Scientist: The target is a bacterial DUF1330 domain-containing protein: MAAYFIVDIEVNDPQMYEEYRKLVGPTLERYGGKFLARGGATETIEGDWRPKRLVMLEFEDADQFKRWYYSPEYSEAREIRFKASSARAILVEGIVEGI

The starting nanobody, numbered sequentially along its chain, is: QVQLVESGGGMVQPGGSLRLSCAASGFNFRAPLMSWVRRAPGKGPEWVSTIEGPEGTTYYADSVKGRFTISRDNAKNTLYLQMNSLKPEDTALYYCARVNYPPYDLRLYFHWGQGTQVTVSS

Modelled complex:
Amino acid sequence: MAAYFIVDIEVNDPQMYEEYRKLVGPTLERYGGKFLARGGATETIEGDWRPKRLVMLEFEDADQFKRWYYSPEYSEAREIRFKASSARAILVEGIVEGI
Amino acid sequence: QVQLVESGGGMVQPGGSLRLSCAASGFNFRAPLMSWVRRAPGKGPEWVSTIEGPEGTTYYADSVKGRFTISRDNAKNTLYLQMNSLKPEDTALYYCARVNYPPYDLRLYFHWGQGTQVTVSS
């Protein structure tokens, strides 16, 4: 069952955040993460939610997400993201299609 | 640079209690997966307990459930292990570690402390 990591990021230090961006791609490739959205334009359809930078990642399952998120490689990149930005993030379980 | 420093070990009688501490530096403490592991004399390493995520979800080996409590203080970058009802078989060198998932696979541990000795004897 696929797992989706959804992150609403407010970038506070753009130069440092760019260093993070250079590091994260290889970690995702290594651990099977795929970008579904990477800071694309958003339009508010209902309510007052206005994402700053919305990132959506897909993993094969929640265990694979955890292997990436807690990995030594992503842990190094994540420290930079924490210094350069603030974020709200969730992991969402996908649907079981064809049941 | 990452450092993990354990303390709080010592000698205690059976039935006694100890609280171990692990001071962490060089990384943001609220994000990692952290474990306690022990090595008894003449034996291989044994996973003891893990704490995960911002809400502090905890996991324990069956041998310590109900007696040991893992916790953390993110403001102090410190991991704790409260050990109650100690038994002679708890005698070991206790390590804290940063780990990859799953935490019970010790081959996935990538930062270790030096360890603190716990001795349970009369």

All structures and binding outcomes here are computed predictions, not measurements.

Does mutating the binder's E to F at position 52 and F to A at position 110 make the association less stable?

Colleague: Yes, predicted stability falls. In CDR2, E52 forms a salt bridge with target K66 and a hydrogen bond with target Y70, while F110 in CDR3 rests on target P72. Phenylalanine cannot form those bonds and alanine offers little surface, but the variant has no reliable pose, and either mutation could be responsible.

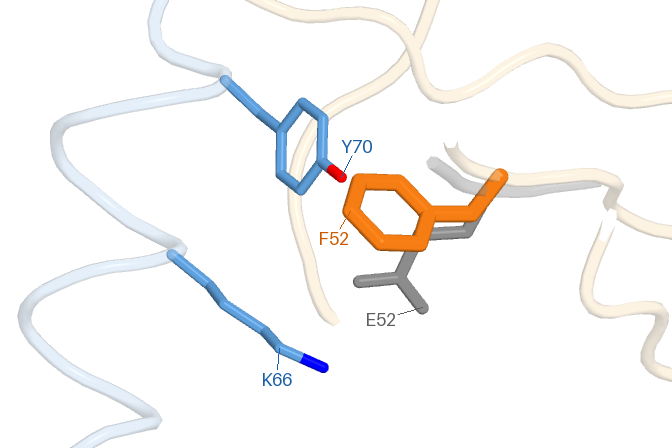
E52F overlaid on the earlier pose, with the old side chain gray, the new one orange and target K66 and Y70 blue. The close-ups each come from a single predicted structure, whose polar contacts are dashed; some don't hold up in repeat predictions, and the text doesn't count them.

Scientist: Is binding gained or reduced with A to Y at position 31?

Colleague: Reduced, in the prediction. This small CDR1 residue sits against target R78 and F82. The tyrosine variant cannot be placed with confidence, so its contacts offer no explanation.

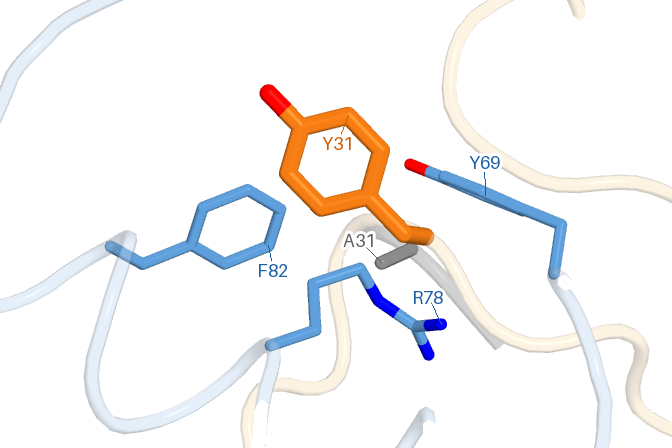
A31Y overlaid on the earlier pose, with target Y69, R78 and F82.

Scientist: Up, down, or flat: binding after L to Y at position 33?

Colleague: Down, as modelled. L33 in CDR1 makes a hydrophobic contact with target Y70. A larger ring may fit poorly there, though the new pose is uncertain.

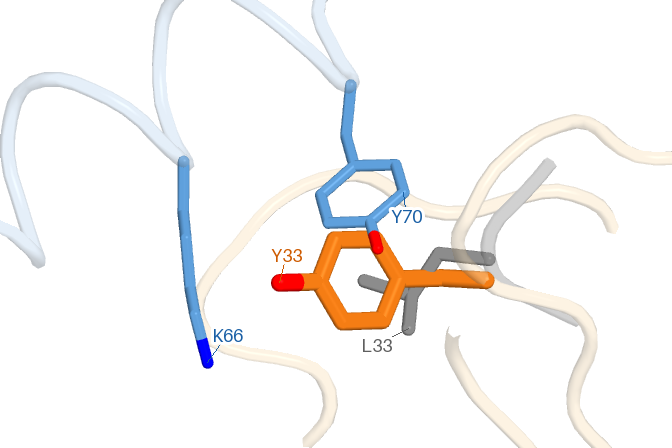
L33Y overlaid on the earlier pose, with target K66 and Y70.

Scientist: Does N to T at position 28 make the association less stable?

Colleague: No, it is predicted to become more stable. This CDR1 residue keeps its backbone hydrogen bond to target E79 and its contact with target F82. Threonine's hydroxyl adds a hydrogen bond to that glutamate, which probably explains the gain. This variant becomes the running best.

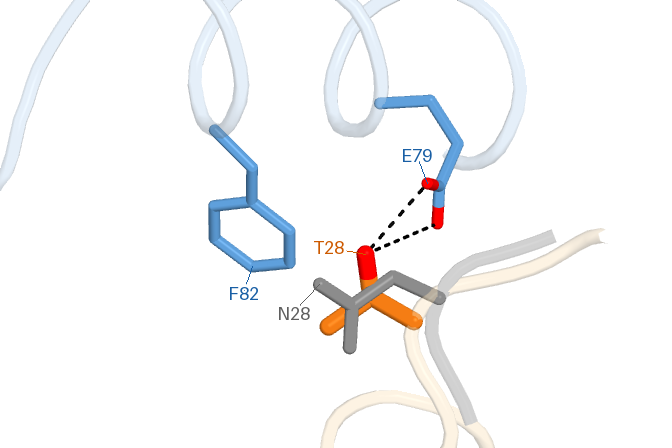
N28T with target E79 and F82.

Scientist: Is binding gained or reduced with L to I at position 33 and F to Y at position 110?

Colleague: Greatly reduced, by prediction. Isoleucine branches closer to the backbone beside target Y70, and tyrosine adds a hydroxyl to the ring that meets target P72. Either could disturb the fit, but there is no trustworthy pose to tell which.

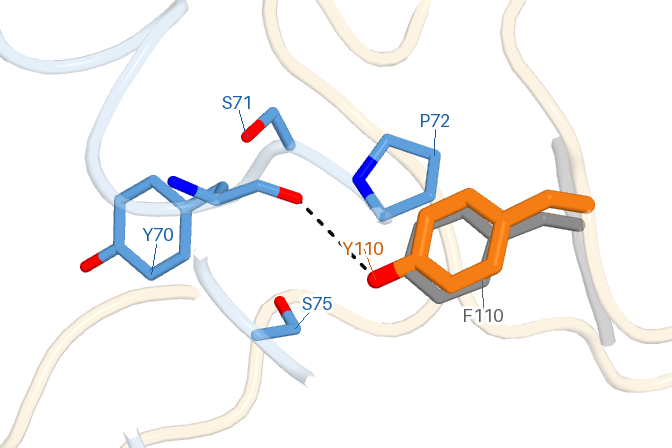
F110Y with target Y70, S71, P72 and S75.

Scientist: Is binding up, down, or flat after N to G at position 100?

Colleague: Predicted binding is up. The CDR3 asparagine touches target S71 and P72 and hydrogen-bonds to that serine's backbone, whereas glycine only grazes target Y70. Those lost contacts do not explain a gain, though the loop may settle more easily. G100 joins T28 in the running best.

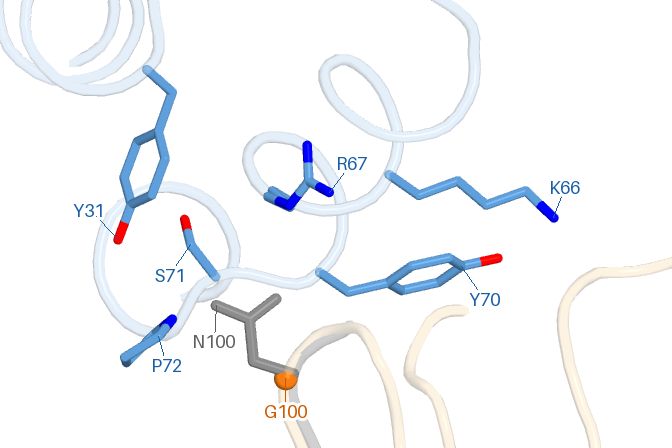
N100G with target residues including Y70, S71 and P72.

Scientist: Do R to Q at position 98 and G to V at position 100 make the association less stable?

Colleague: Yes, far less stable in the model. R98 in CDR3 lies near the like charge of target R78, while neutral glutamine just brushes target S75. Valine gains contact with target P72. Both look helpful, so the contacts do not account for the loss.

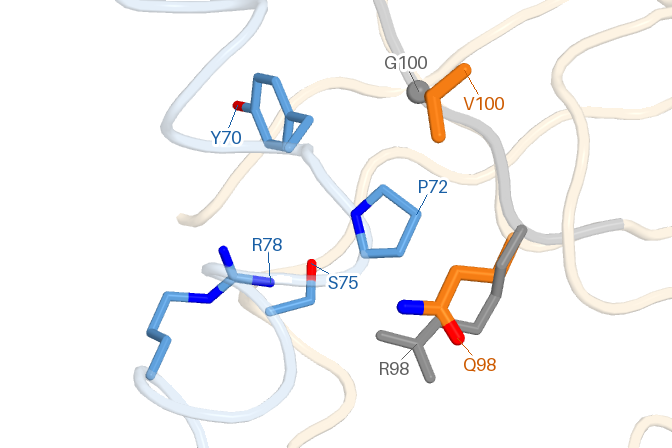
G100V and R98Q with target Y70, P72, S75 and R78.

Scientist: Is binding gained or reduced with P to Y at position 32 and F to D at position 110?

Colleague: Computed binding is sharply reduced. P32 in CDR1 only skims target Y70 and R78, and tyrosine adds bulk there. Aspartate replaces the ring on target P72 with a charge. The pose is unresolved, and this pair cannot separate the two effects.

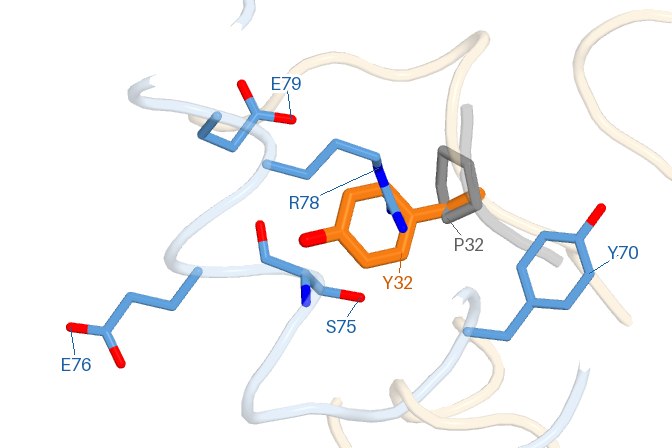
P32Y overlaid on the earlier pose, with target Y70, S75, E76, R78 and E79.

Scientist: Up, down, or flat: binding after F to Y at position 27?

Colleague: Essentially flat, as predicted. Either ring at this CDR1 position hardly reaches target E79, so the hydroxyl seems to add little. The running best keeps F27.

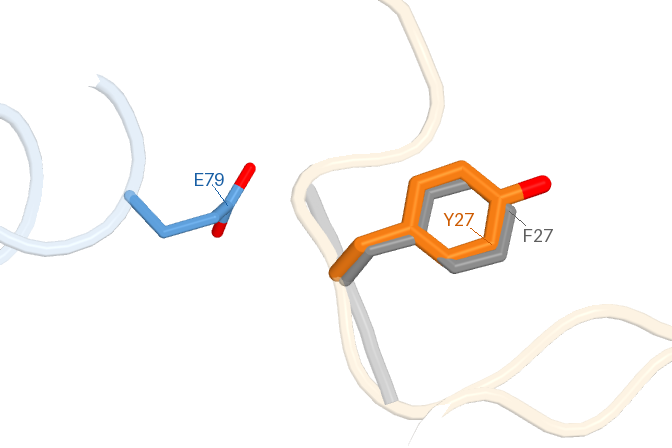
F27Y with target E79.

Scientist: Does F to D at position 110, on its own, make the association less stable?

Colleague: Yes, predicted stability drops steeply, even without the mutation at position 32. No dependable pose emerges, but a small, charged side chain is probably a poor substitute for a phenyl ring against the nonpolar ring of target P72.

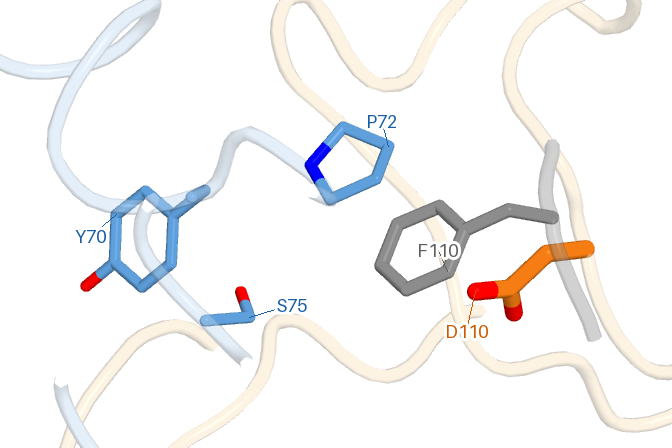
F110D with target Y70, P72 and S75.

Scientist: Is binding gained or reduced with Y to Q at position 101?

Colleague: Much reduced, in the model. Y101 in CDR3 hydrogen-bonds to target D63 and lies against that residue and target K66 and R67. Glutamine can form hydrogen bonds but presumably cannot replace the ring's broad surface. Where this variant sits is uncertain.

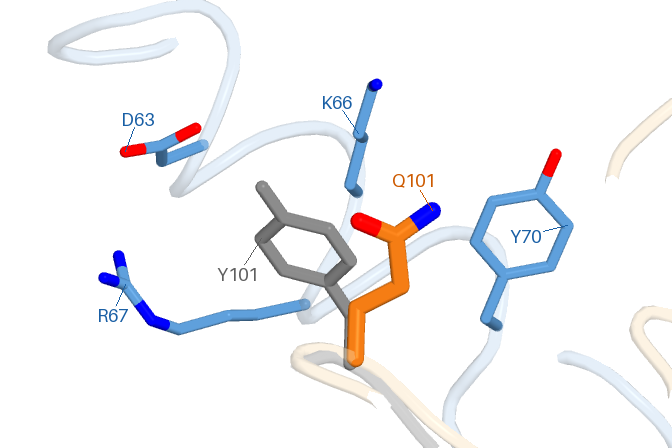
Y101Q overlaid on the earlier pose, with target D63, K66, R67 and Y70.

Scientist: Is binding up, down, or flat after L to F at position 33?

Colleague: Far down, by prediction. Phenylalanine still meets target Y70, but the binder's E52 loses both its hydrogen bond and its packing with that tyrosine. Together with the tyrosine variant at position 33, this suggests that an aromatic ring crowds a spot that leucine fits.

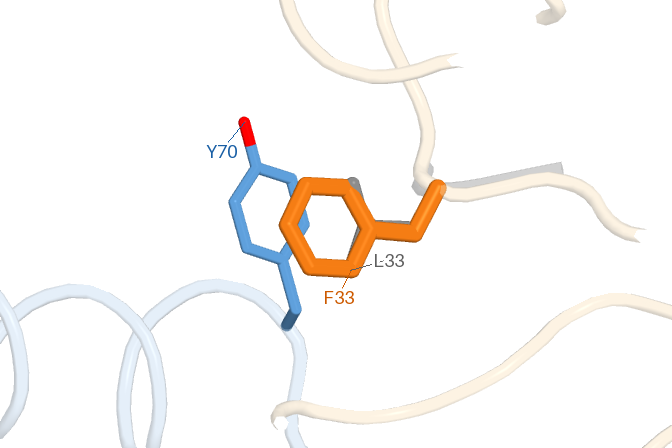
L33F with target Y70.

Scientist: Do L to G at position 33 and E to D at position 52 make the association less stable?

Colleague: Yes, it is expected to be much less stable. Glycine removes the side chain lying on target Y70, and aspartate shortens the acid reaching target K66 and Y70. Both could weaken the same patch, although the variant cannot be reliably positioned.

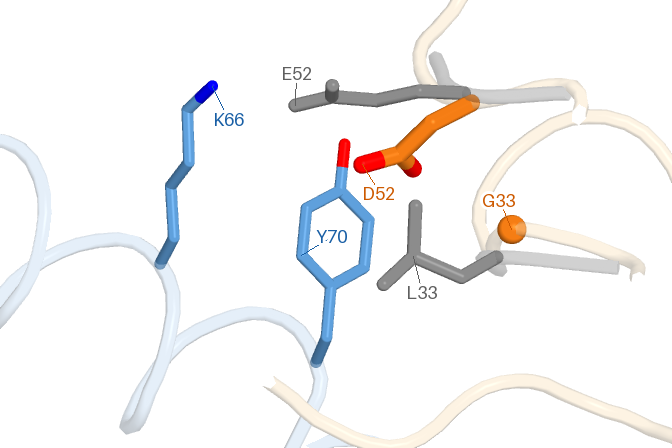
E52D and L33G overlaid on the earlier pose, with target K66 and Y70.

Scientist: Is binding gained or reduced with A to Y at position 31 and P to S at position 32?

Colleague: Gained, in the prediction. The binder's Y31 contacts target F82 as alanine does, and S32, like proline, only grazes target Y70 and R78. The binder's E52 even loses its hydrogen bond and packing with target Y70, so the contacts leave the gain unexplained.

Tyrosine alone does worse in the starting design. Serine may loosen CDR1 enough to accommodate it, but T28 and G100 are also present now, so the cause is not isolated. Both mutations enter the running best.

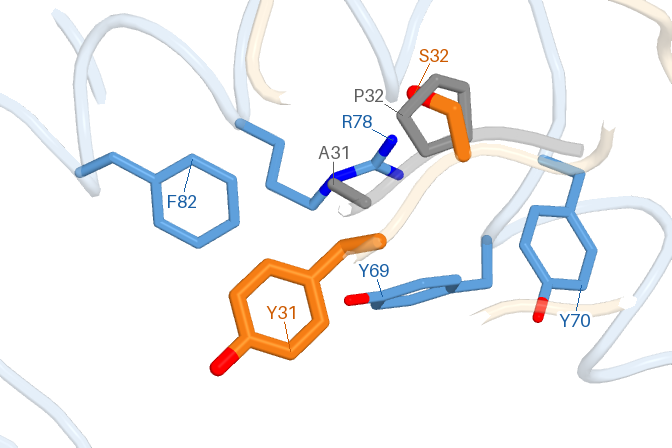
A31Y and P32S with target Y69, Y70, R78 and F82.

Scientist: Up, down, or flat: binding after V to G at position 99 and G to N at position 100?

Colleague: Up, as computed. Position 99 in CDR3 makes only glancing contact with target Y70 either way. The restored asparagine now hydrogen-bonds to the backbone of target R67 instead of S71, and nestles against target R67, Y70 and S71. The binder's E52 regains contact with target Y70, and its G53 adds a backbone hydrogen bond to that tyrosine.

A neighbouring glycine may let asparagine sit differently, though the gain belongs to the pair. The running best takes both.

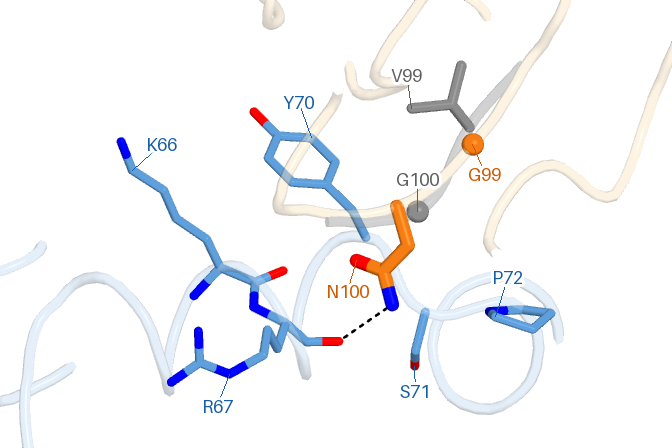
G100N and V99G with target K66, R67, Y70, S71 and P72.

Scientist: Do T to R at position 28 and E to D at position 52 make the association less stable?

Colleague: Yes, modelled stability is far lower. Arginine forms a salt bridge with target E79 and still touches target F82, but both the backbone and side-chain hydrogen bonds of threonine are gone. The binder's D52 keeps the salt bridge to target K66 and the contact with target Y70. The lost hydrogen bonds are a plausible cause, but the shorter acid may also contribute.

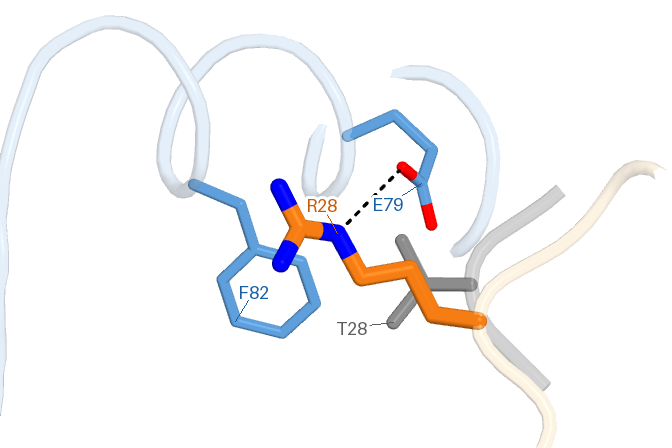
T28R with target E79 and F82.

Scientist: Is binding gained or reduced with F to L at position 27 and R to Y at position 98?

Colleague: Predicted binding is heavily reduced. Leucine loses the faint contact with target E79, and tyrosine scarcely reaches target S75 and R78. The binder's N100 leaves target R67 and bonds to the backbone of target S71, while target Y70 loses the binder's E52 and gains its Y101.

Both variants replacing R98 fare much worse, so it may support the CDR3 arrangement despite the nearby like charge. Each carries another mutation, however.

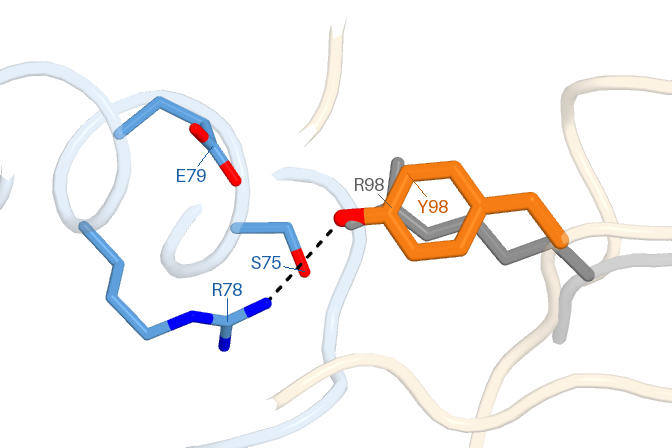
R98Y with target S75, R78 and E79.

Scientist: Is binding up, down, or flat after N to M at position 100?

Colleague: Sharply down, in the model. Methionine lies against the target's own Y31, Y70 and S71, but loses asparagine's contact with target R67, including the hydrogen bond to its backbone. Added hydrophobic surface apparently does not make up for that bond in this loop arrangement.

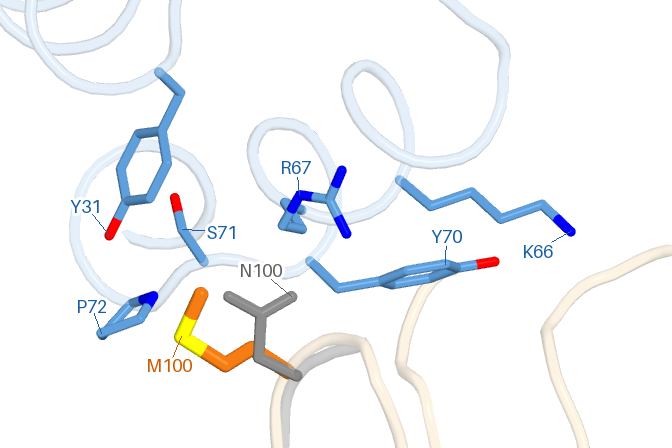
N100M with target Y31, K66, R67, Y70, S71 and P72.

Scientist: Which design is best overall?

Colleague: The one combining N to T at position 28, A to Y at position 31, P to S at position 32 and V to G at position 99, with asparagine back at position 100. It is predicted to bind far better than the start. In its confidently modelled interface, the binder's Y31 also touches target Y69 and makes a backbone hydrogen bond to target R78.

Its sequence is: QVQLVESGGGMVQPGGSLRLSCAASGFTFRYSLMSWVRRAPGKGPEWVSTIEGPEGTTYYADSVKGRFTISRDNAKNTLYLQMNSLKPEDTALYYCARGNYPPYDLRLYFHWGQGTQVTVSS

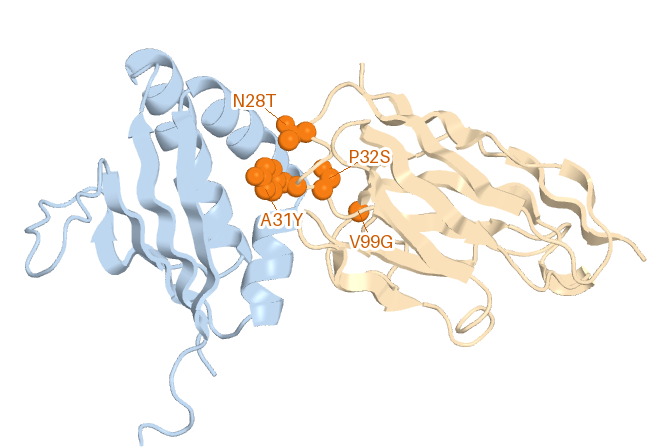
The whole final complex, with the target pale blue, the binder pale orange and the side chains that differ from the start as orange spheres.

Scientist: What does this target want from a binder?

Colleague: The predictions favor close packing and well-placed polar groups along the mostly helical surface from target D63 to F82. In CDR1, that means threonine at 28 to hydrogen-bond with target E79, leucine at 33 against target Y70, and tyrosine at 31 on target F82 when paired with serine at 32. In CDR2, they favor glutamate at 52 for target K66, with the G53 backbone bonding to target Y70. In CDR3, they favor glycine at 99 with asparagine at 100 for the target R67 backbone, tyrosine at 101 across target D63, K66 and R67, and phenylalanine at 110 on target P72.

They disfavor aromatic rings at binder position 33, methionine at 100, glutamine at 101 and aspartate at 110. More tentatively, since the evidence comes from paired mutations, they argue against replacing the binder's R98, shortening its E52 or putting arginine at 28.